Side-chain swaps in a minibinder against a bacterial heptosyltransferase

The target is a bacterial autotransporter strand-loop-strand O-heptosyltransferase.

Target sequence: MGLFFKGDTDHQPYDFRQVGLHHTAGYILGVDPQESAPRLPEDLPREIAEPYVCIATKATTLAKMWNNGYGWDLVVDHLKQLGYRVLCIDKERIQGLGHVWSQIPHDAEDFTGDRPLLERAAMLRHAEFFVGLSSGLSWLAWSAGTPVVMISGFTLPTNEFATPYRVINTHACHACWNAMDTEFDHKDYFWCPRHKGTEQAYECTRAITGQQVINVIERLRKDLQLTAPNEQKK

Starting binder sequence: MVEKLLNFLSKRIPPSLLKKALKYLKKAEKQFGEDFKRFAEWVLNNAEEAKVKFDEELVWIILGSEPSHGKLLLDFKNKQVYIQIQ

This is the structural model for those sequences.
């Protein structure tokens, strides 16, 4: 079964040093709709009444993770100051080893676990938006029709579905997956072909700051006219 | 250093977790060496600003924000310790 997508033209990224943002959009080529990802039911239930945002901080390799050590905590703090509940929906509570790891951000709610796909889809559909990585939960959010902020440094935008809220630093190491696709080692959790074992390891996402992601989130909220819970209280 | 950091935790987590915390603080000291010492000193010198989170499966200490931060996680469920210092 193939995955069916339609892409827009690439958005030109903003230089974060000038405006504090990097923004990219990717093109995802699809095939015949009959070969698309499974369609989600239209009547997925809403189980959480309050406005909320879903996040997923973990990935199958460190190259895919957002390796800025405080970035997720800063993003979650921002979302909670706006009044959103913030639900971490990864399968695992903790992923990684020793000095390089990801966990549920300090102030996020633990909705982790091995849950049925339709349960996750329902949770994503009714979220205000999703903040995640180049991983399966971002694709599920996209399939559910949920706006996606995607943080990815190791892939070009053409590797994923289109989202105007793509965060990537083109002034740092980036897109090594696309430039070195024949050499990706699925057995190496610590894969980083240019910088493994150095202080620059995983700089493609380490250099993406919490403020950069917050700026993209605020652009998303403006574009989609999302009034945060604490903005409604007065 | 372990003893001092355990005393810091004793004021912030339930007594029922302290025995496990001691075990995993010793594990972290052995595994991370100088990084553990630097983290512990930073926390002890800035105890009022440190955040602690816990449940039956883990104890988590955070200090700082971008660009400077330190984190230590004692994972009782997976029997692992994790550190970040930036």

All structures here are computed, and every verdict on binding is predicted by scoring a modeled interface rather than measured.

The first variant is E57D+W60F. The binder's loop residue E57 forms a salt bridge with target R93, and W60, on its second strand, rests against target Q103, P105 and H106. The variant is predicted to bind worse, so the starting design is kept. No reliable pose emerges. Both side chains become smaller and may fall short of their partners, but their effects cannot be separated.

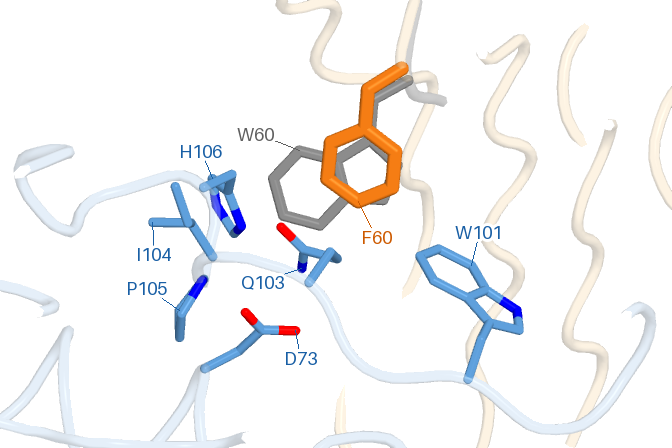
W60F near target Q103, P105 and H106, with the old side chain in gray, the new one in orange and target residues in blue. Each close-up shows one of several predicted models, with close polar atoms joined by dashes; the text goes by what most predictions agree on, which may be fewer bonds.

In P14K+I62Q, the binder's P14 lies in a loop with no lasting target contact, while I62, on the second strand, lies against target H106. Predicted binding is stronger, and this becomes the best design so far. K14 also makes no steady contact, Q62 only grazes target Y70, D73 and H106, and binder K51 gains a salt bridge with target D107. An amide may suit this polar patch better than a hydrocarbon, although neither swap is tested alone.

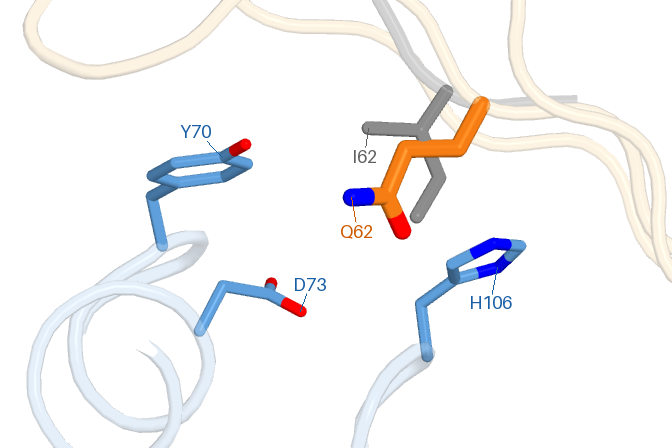
I62Q beside target Y70, D73 and H106.

E57D+S65I+E66F+Y82M changes three binder loop residues: E57 pairs with target R93, S65 touches target Y70, and E66 touches target L74. It also replaces Y82, on the fourth strand, which covers target I94, G96, L97 and W101. The result is a large predicted loss, and the swaps are dropped. The binder cannot be placed with confidence. Losing the broad tyrosine ring is one plausible cause among several.

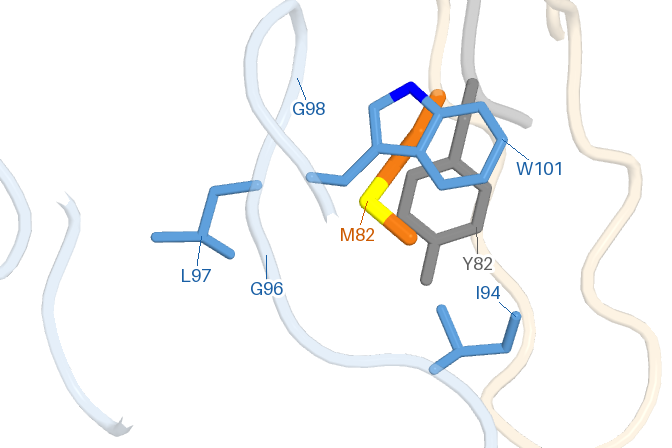
Y82M with target I94, G96, L97 and W101.

K71W+V81L acts on the binder's third and fourth strands. K71 hydrogen-bonds to the backbone of target G69, forms a salt bridge with target D73 and leans on target W101, whereas V81 just reaches target G98. This variant is expected to be a much weaker binder and is set aside. Its pose is uncertain, but K71W is the likelier cause, since a bulky, neutral indole cannot replace lysine's charge pairing.

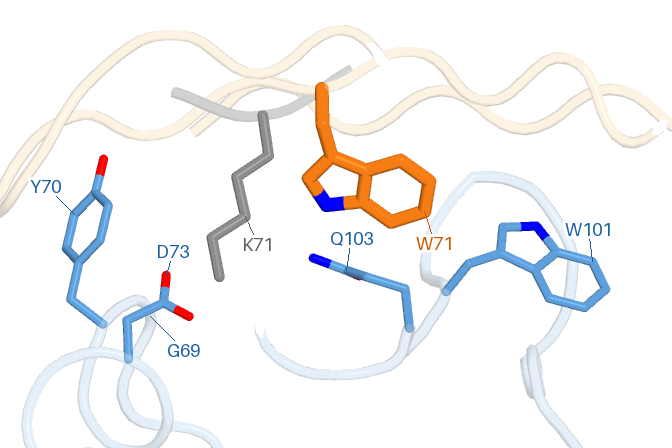
K71W among target G69, D73 and W101.

K53E+D55L alters the binder's first strand, where K53 lies against target H106 and bonds to its backbone, and D55 pairs with target R93. Predicted binding is far weaker, and neither swap is kept. There is no dependable pose to inspect. The pair removes one salt bridge partner and may put a negative charge near target D107, either of which could be costly.

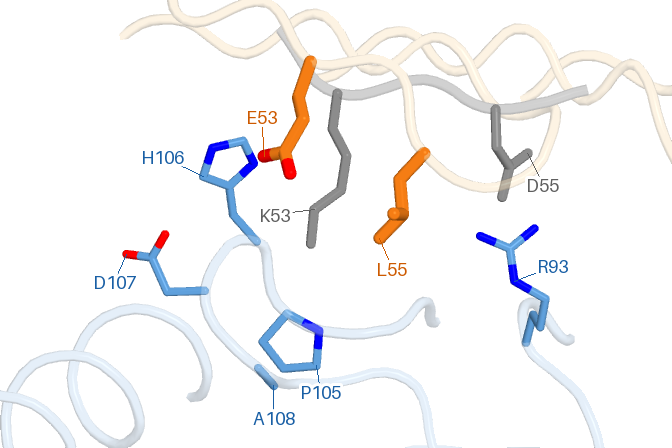
K53E+D55L near target R93, H106 and D107.

The single swap L73I concerns a third-strand binder leucine that sits against target I94 and W101. It is inferior by the score, so leucine stays. Isoleucine keeps both contacts and adds target Q103. Binder H69 gains a hydrogen bond to the backbone of target G69, while binder Q84 loses its bond to the backbone of target W101. The altered shape may shift the sheet's fit, but these mixed changes do not clearly explain the loss.

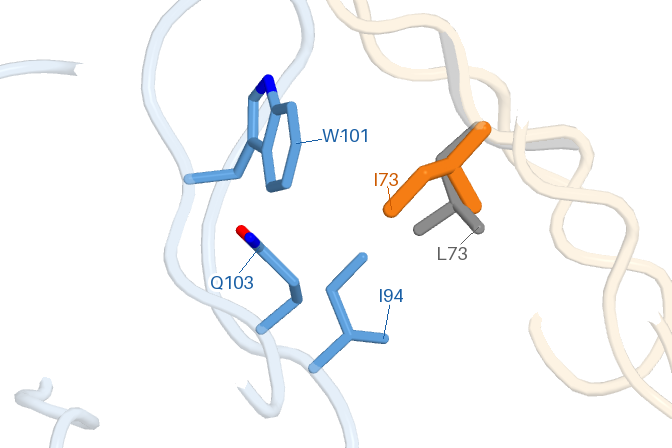
L73I with target I94, W101 and Q103.

W60Y replaces the binder tryptophan lying along target Q103, I104, P105 and H106. The variant is predicted to bind better and becomes the best design so far. Y60 settles against target W101 and Q103 and hydrogen-bonds to the latter. Tyrosine probably suits this partly polar surface because it keeps an aromatic face while adding a hydroxyl.

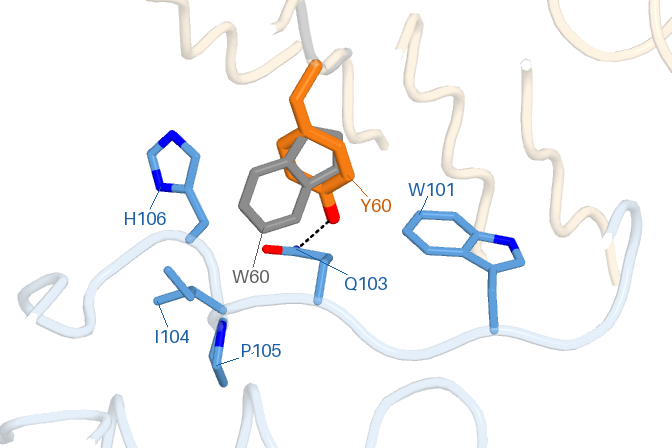
W60Y alongside target W101, Q103, P105 and H106.

K20E+L73D combines a swap in the binder's second helix, where K20 has no regular target partner, with one at L73, which now touches target I94, W101 and Q103. A large predicted loss follows, and the variant is discarded. No trustworthy pose is found. The likely problem is the aspartate, which would have to shed water to sit against the target's nonpolar isoleucine and tryptophan.

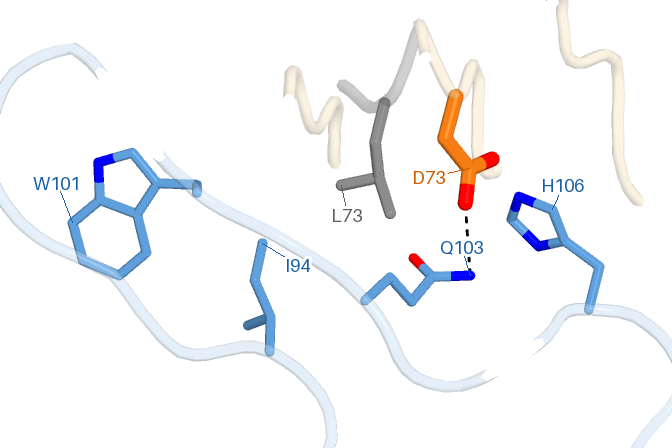
L73D facing target I94, W101 and Q103.

D55T exchanges the first-strand binder aspartate that forms a salt bridge with target R93. Predicted binding is weaker, so D55 is retained. Threonine makes no steady target contact, and binder K51, L58 and Y60 lose their respective interactions with target D107, R93 and W101. Meanwhile, binder Q62 and G64 gain contacts with target Y70, and binder E66 bonds to target N68. The aspartate may help hold this side of the sheet against the target in this design.

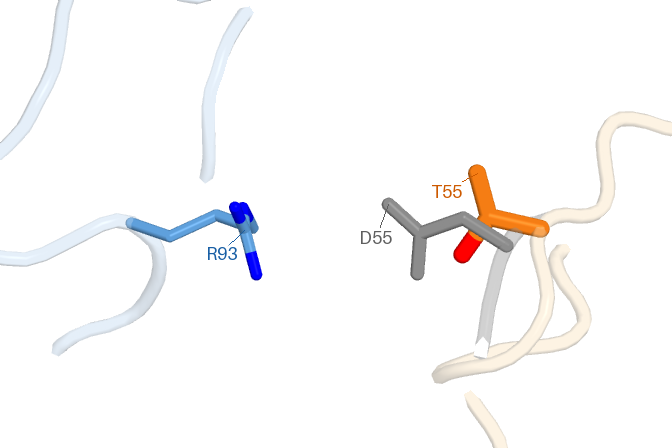
D55T next to target R93.

In L58Y+S65T, the binder's second-strand L58 starts out against target R93, and its loop residue S65 against target Y70. The variant is predicted to bind worse and is not carried forward. Y58 still meets R93, but T65 has no stable contact. Binder E66 leaves target Y70 and L74, while binder L63 and H69 pick up contacts with Y70. A rearranged loop may be responsible, though the two swaps are not separated.

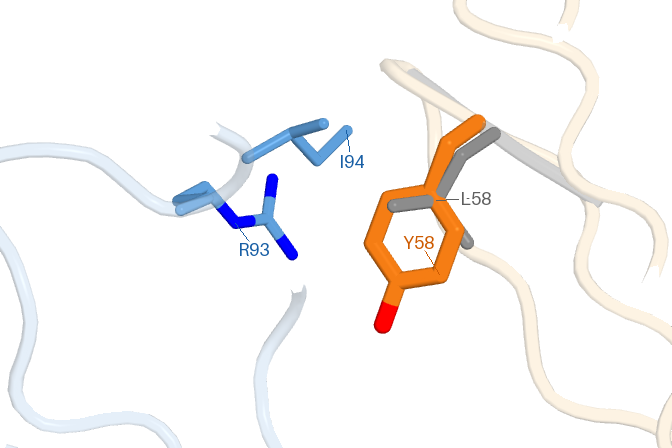
L58Y near target R93 and I94.

Y60L replaces the binder tyrosine that contacts target W101 and hydrogen-bonds to target Q103. The result is expected to be a weaker binder, and tyrosine stays. Leucine only brushes target W101, Q103 and H106, and binder K71 loses its bond to the backbone of target G69. This suggests that the position benefits from tyrosine's reach and polar tip, both of which leucine lacks.

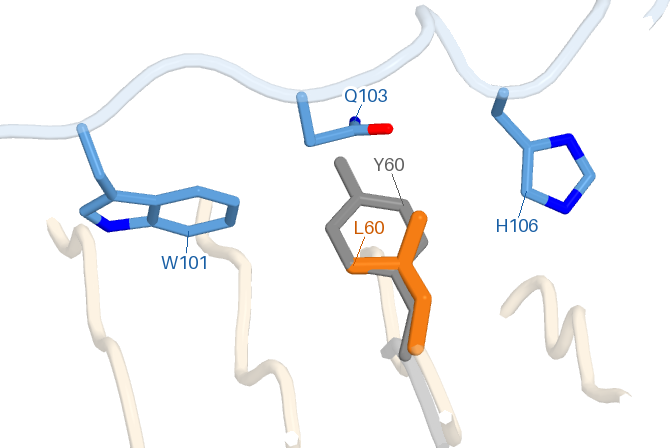
Y60L with target W101, Q103 and H106.

H69Y+Q84N changes the binder's third-strand H69, which rests on target G69, and its fourth-strand Q84, which touches target W101 and bonds to its backbone. The pair brings a predicted gain and joins the best design so far. Y69 spans target G69 and Y70, N84 keeps only marginal contact with target G69 and W101, and binder E66 moves off target L74. Wider aromatic packing may outweigh the lost hydrogen bond, but neither swap can be credited alone.

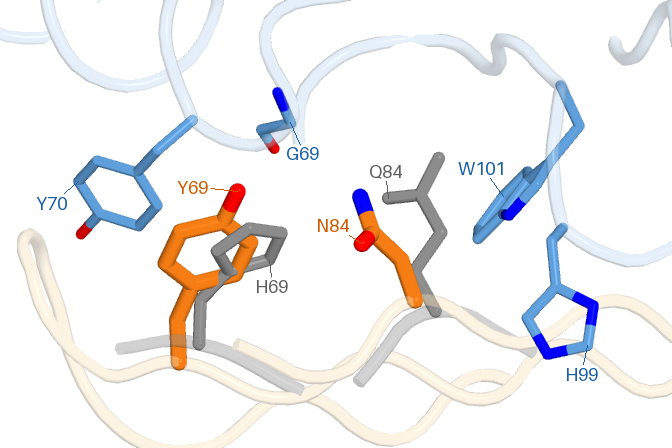
H69Y+Q84N around target G69, Y70 and W101.

F32K+L73F+D75L+Y82T involves four binder residues facing one target loop. F32, on the second helix, contacts target G98 and H99. In the sheet, L73 meets target I94, W101 and Q103, D75 meets I94, and Y82 covers I94, G96, L97 and W101. The variant is far inferior by the score and is dropped. Its placement is unresolved, and reshaping so much of the surface that holds this loop probably spoils the fit.

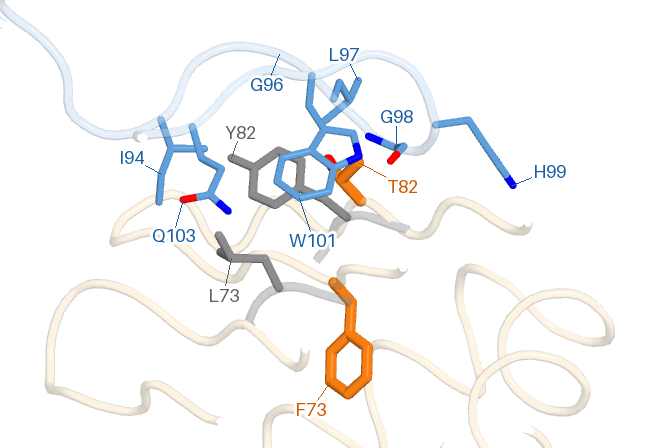
Y82T+L73F laid onto the earlier design's pose, with target I94, G96, L97 and W101.

E57I+Y60D+Q80N+Y82E also makes four changes. Binder E57 pairs with target R93, and binder Y60 engages target W101 and Q103. On the fourth strand, Q80 skims target G96 and L97, while Y82 covers those two along with I94 and W101. Predicted binding is much weaker, and the best design so far stands. The model gives no convincing pose. Trading two aromatic rings for carboxylates plausibly removes packing and brings charge against nonpolar groups.

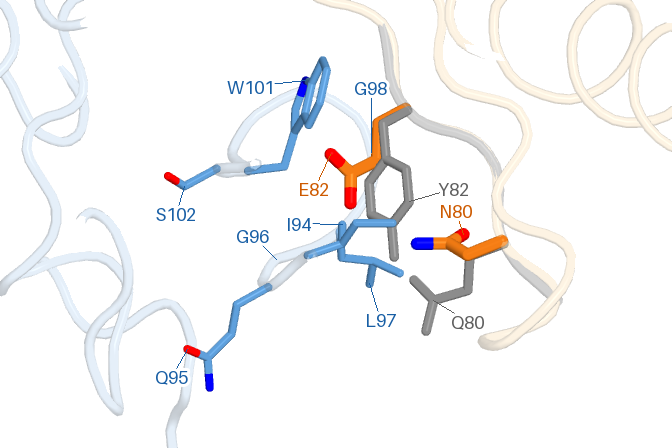
Y82E+Q80N laid onto the earlier design's pose, near target I94, G96, L97 and W101.

In F32I+Q62L, the binder's F32 lies over target G98 and H99, and its Q62 lightly touches target Y70, D73 and H106. The variant is predicted to bind far worse and is rejected. I32 keeps only H99, L62 remains as peripheral as the glutamine, and binder Y82 loses target G96. Poorer support for the target loop, a nonpolar group at a polar patch, or both may contribute, though the contact changes are modest for so large a loss.

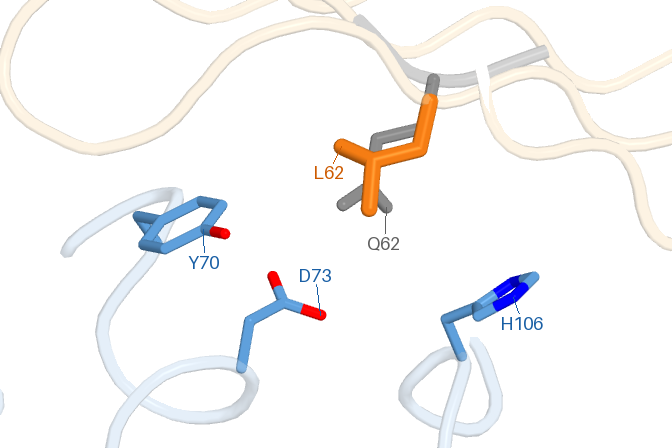
Q62L beside target Y70, D73 and H106.

K53R+E57D+L58H+Y69F alters binder K53, which lies against target H106, binder E57 and L58, which both engage target R93, and binder Y69, which covers target G69 and Y70. This variant is superior by the score, and all four swaps enter the best design so far. R53 keeps the H106 packing and adds a hydrogen bond to it, F69 preserves the tyrosine's contacts, and binder E66 regains target L74. D57 has no steady partner, and H58 only grazes target I94. Binder D55 loses its salt bridge to R93, and binder K51 and Y60 come off target H106 and W101, respectively. Arginine's longer reach and extra hydrogen-bond donors may compensate for releasing R93, but no swap is isolated.

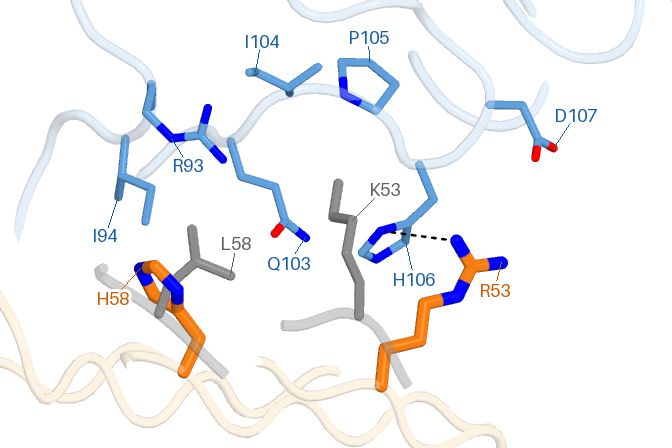
K53R+L58H with target R93, I94 and H106.

E66D+L73Y replaces the binder glutamate that bonds to target N68 and touches target Y70 and L74, together with the leucine against target I94 and W101. The predicted loss is large, and both swaps are left behind. D66 retains only Y70, while Y73 keeps the leucine's partners. Binder S65 and F69 lose target Y70 and G69, respectively, although binder K71 gains contact with target W101. The shorter acid may be unable to reach N68, and the larger ring may crowd the interface.

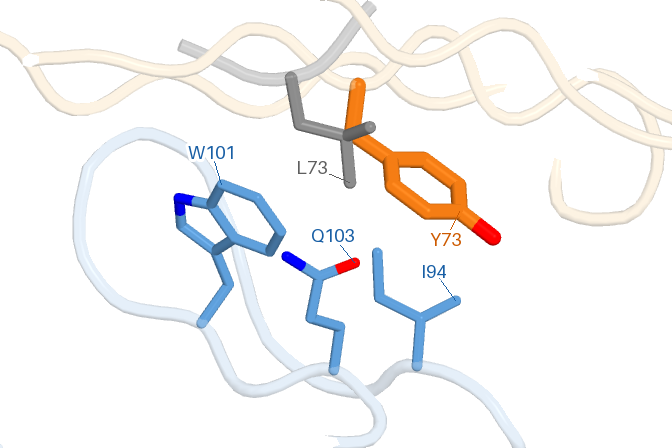
L73Y against target I94, W101 and Q103.

L73V shortens the same binder leucine, which contacts target I94 and W101. Predicted binding is essentially unchanged, and leucine is kept. Valine holds both contacts. Binder K51 and D55 come to touch target H106 and R93, respectively, binder R53 bonds to the backbone of target I104, and binder E66 loses target L74. These shifts may cancel out. The contacts do not explain why valine is tolerated when isoleucine, in an earlier background, is not.

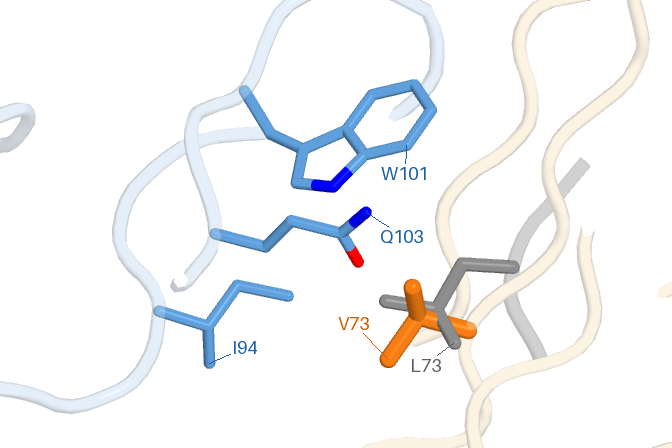
L73V among target I94, W101 and Q103.

The best design overall is the one produced by K53R+E57D+L58H+Y69F. It differs from the start by P14K+K53R+E57D+L58H+W60Y+I62Q+H69F+Q84N, is predicted to bind far better than the start, and has a confidently modeled interface.

Final binder sequence: MVEKLLNFLSKRIKPSLLKKALKYLKKAEKQFGEDFKRFAEWVLNNAEEAKVRFDEDHVYIQLGSEPSFGKLLLDFKNKQVYINIQ

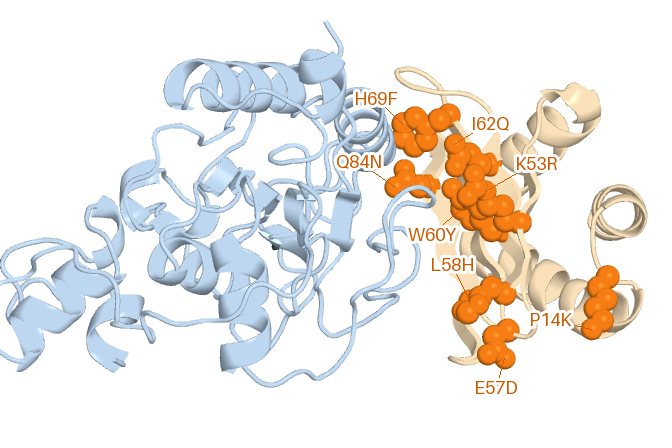
The whole final complex, with the target in pale blue, the binder in pale orange and side chains that differ from the start as orange spheres.

The predictions favor a binder that holds the target segment from I94 to W101 with aromatic rings at F32 and Y82 and a modest aliphatic side chain, leucine or valine, at position 73. Backbone hydrogen bonds from binder I83 to target G98 and W101, and a bond from binder D35 to target H99, complete that grip. Around target N68 to L74, they favor a binder lysine at 71 for the salt bridge to target D73, phenylalanine or tyrosine at 69, serine at 65 and glutamate at 66. Near target H106, they favor arginine at binder position 53, glutamine at 62 and tyrosine at 60. Only that tyrosine is a gain shown by a single swap, and in the final model it rests on target H106 instead of bonding to Q103.

The predictions disfavor variants that put acids at binder positions 53, 60, 73 or 82, place large rings at 71 or 73, or remove the rings at 32, 60 or 82, although most of this evidence comes from combined swaps. L73I and D55T each bring a predicted loss alone. Even so, salt bridges to target R93 appear dispensable in a suitable background, since the final design has none.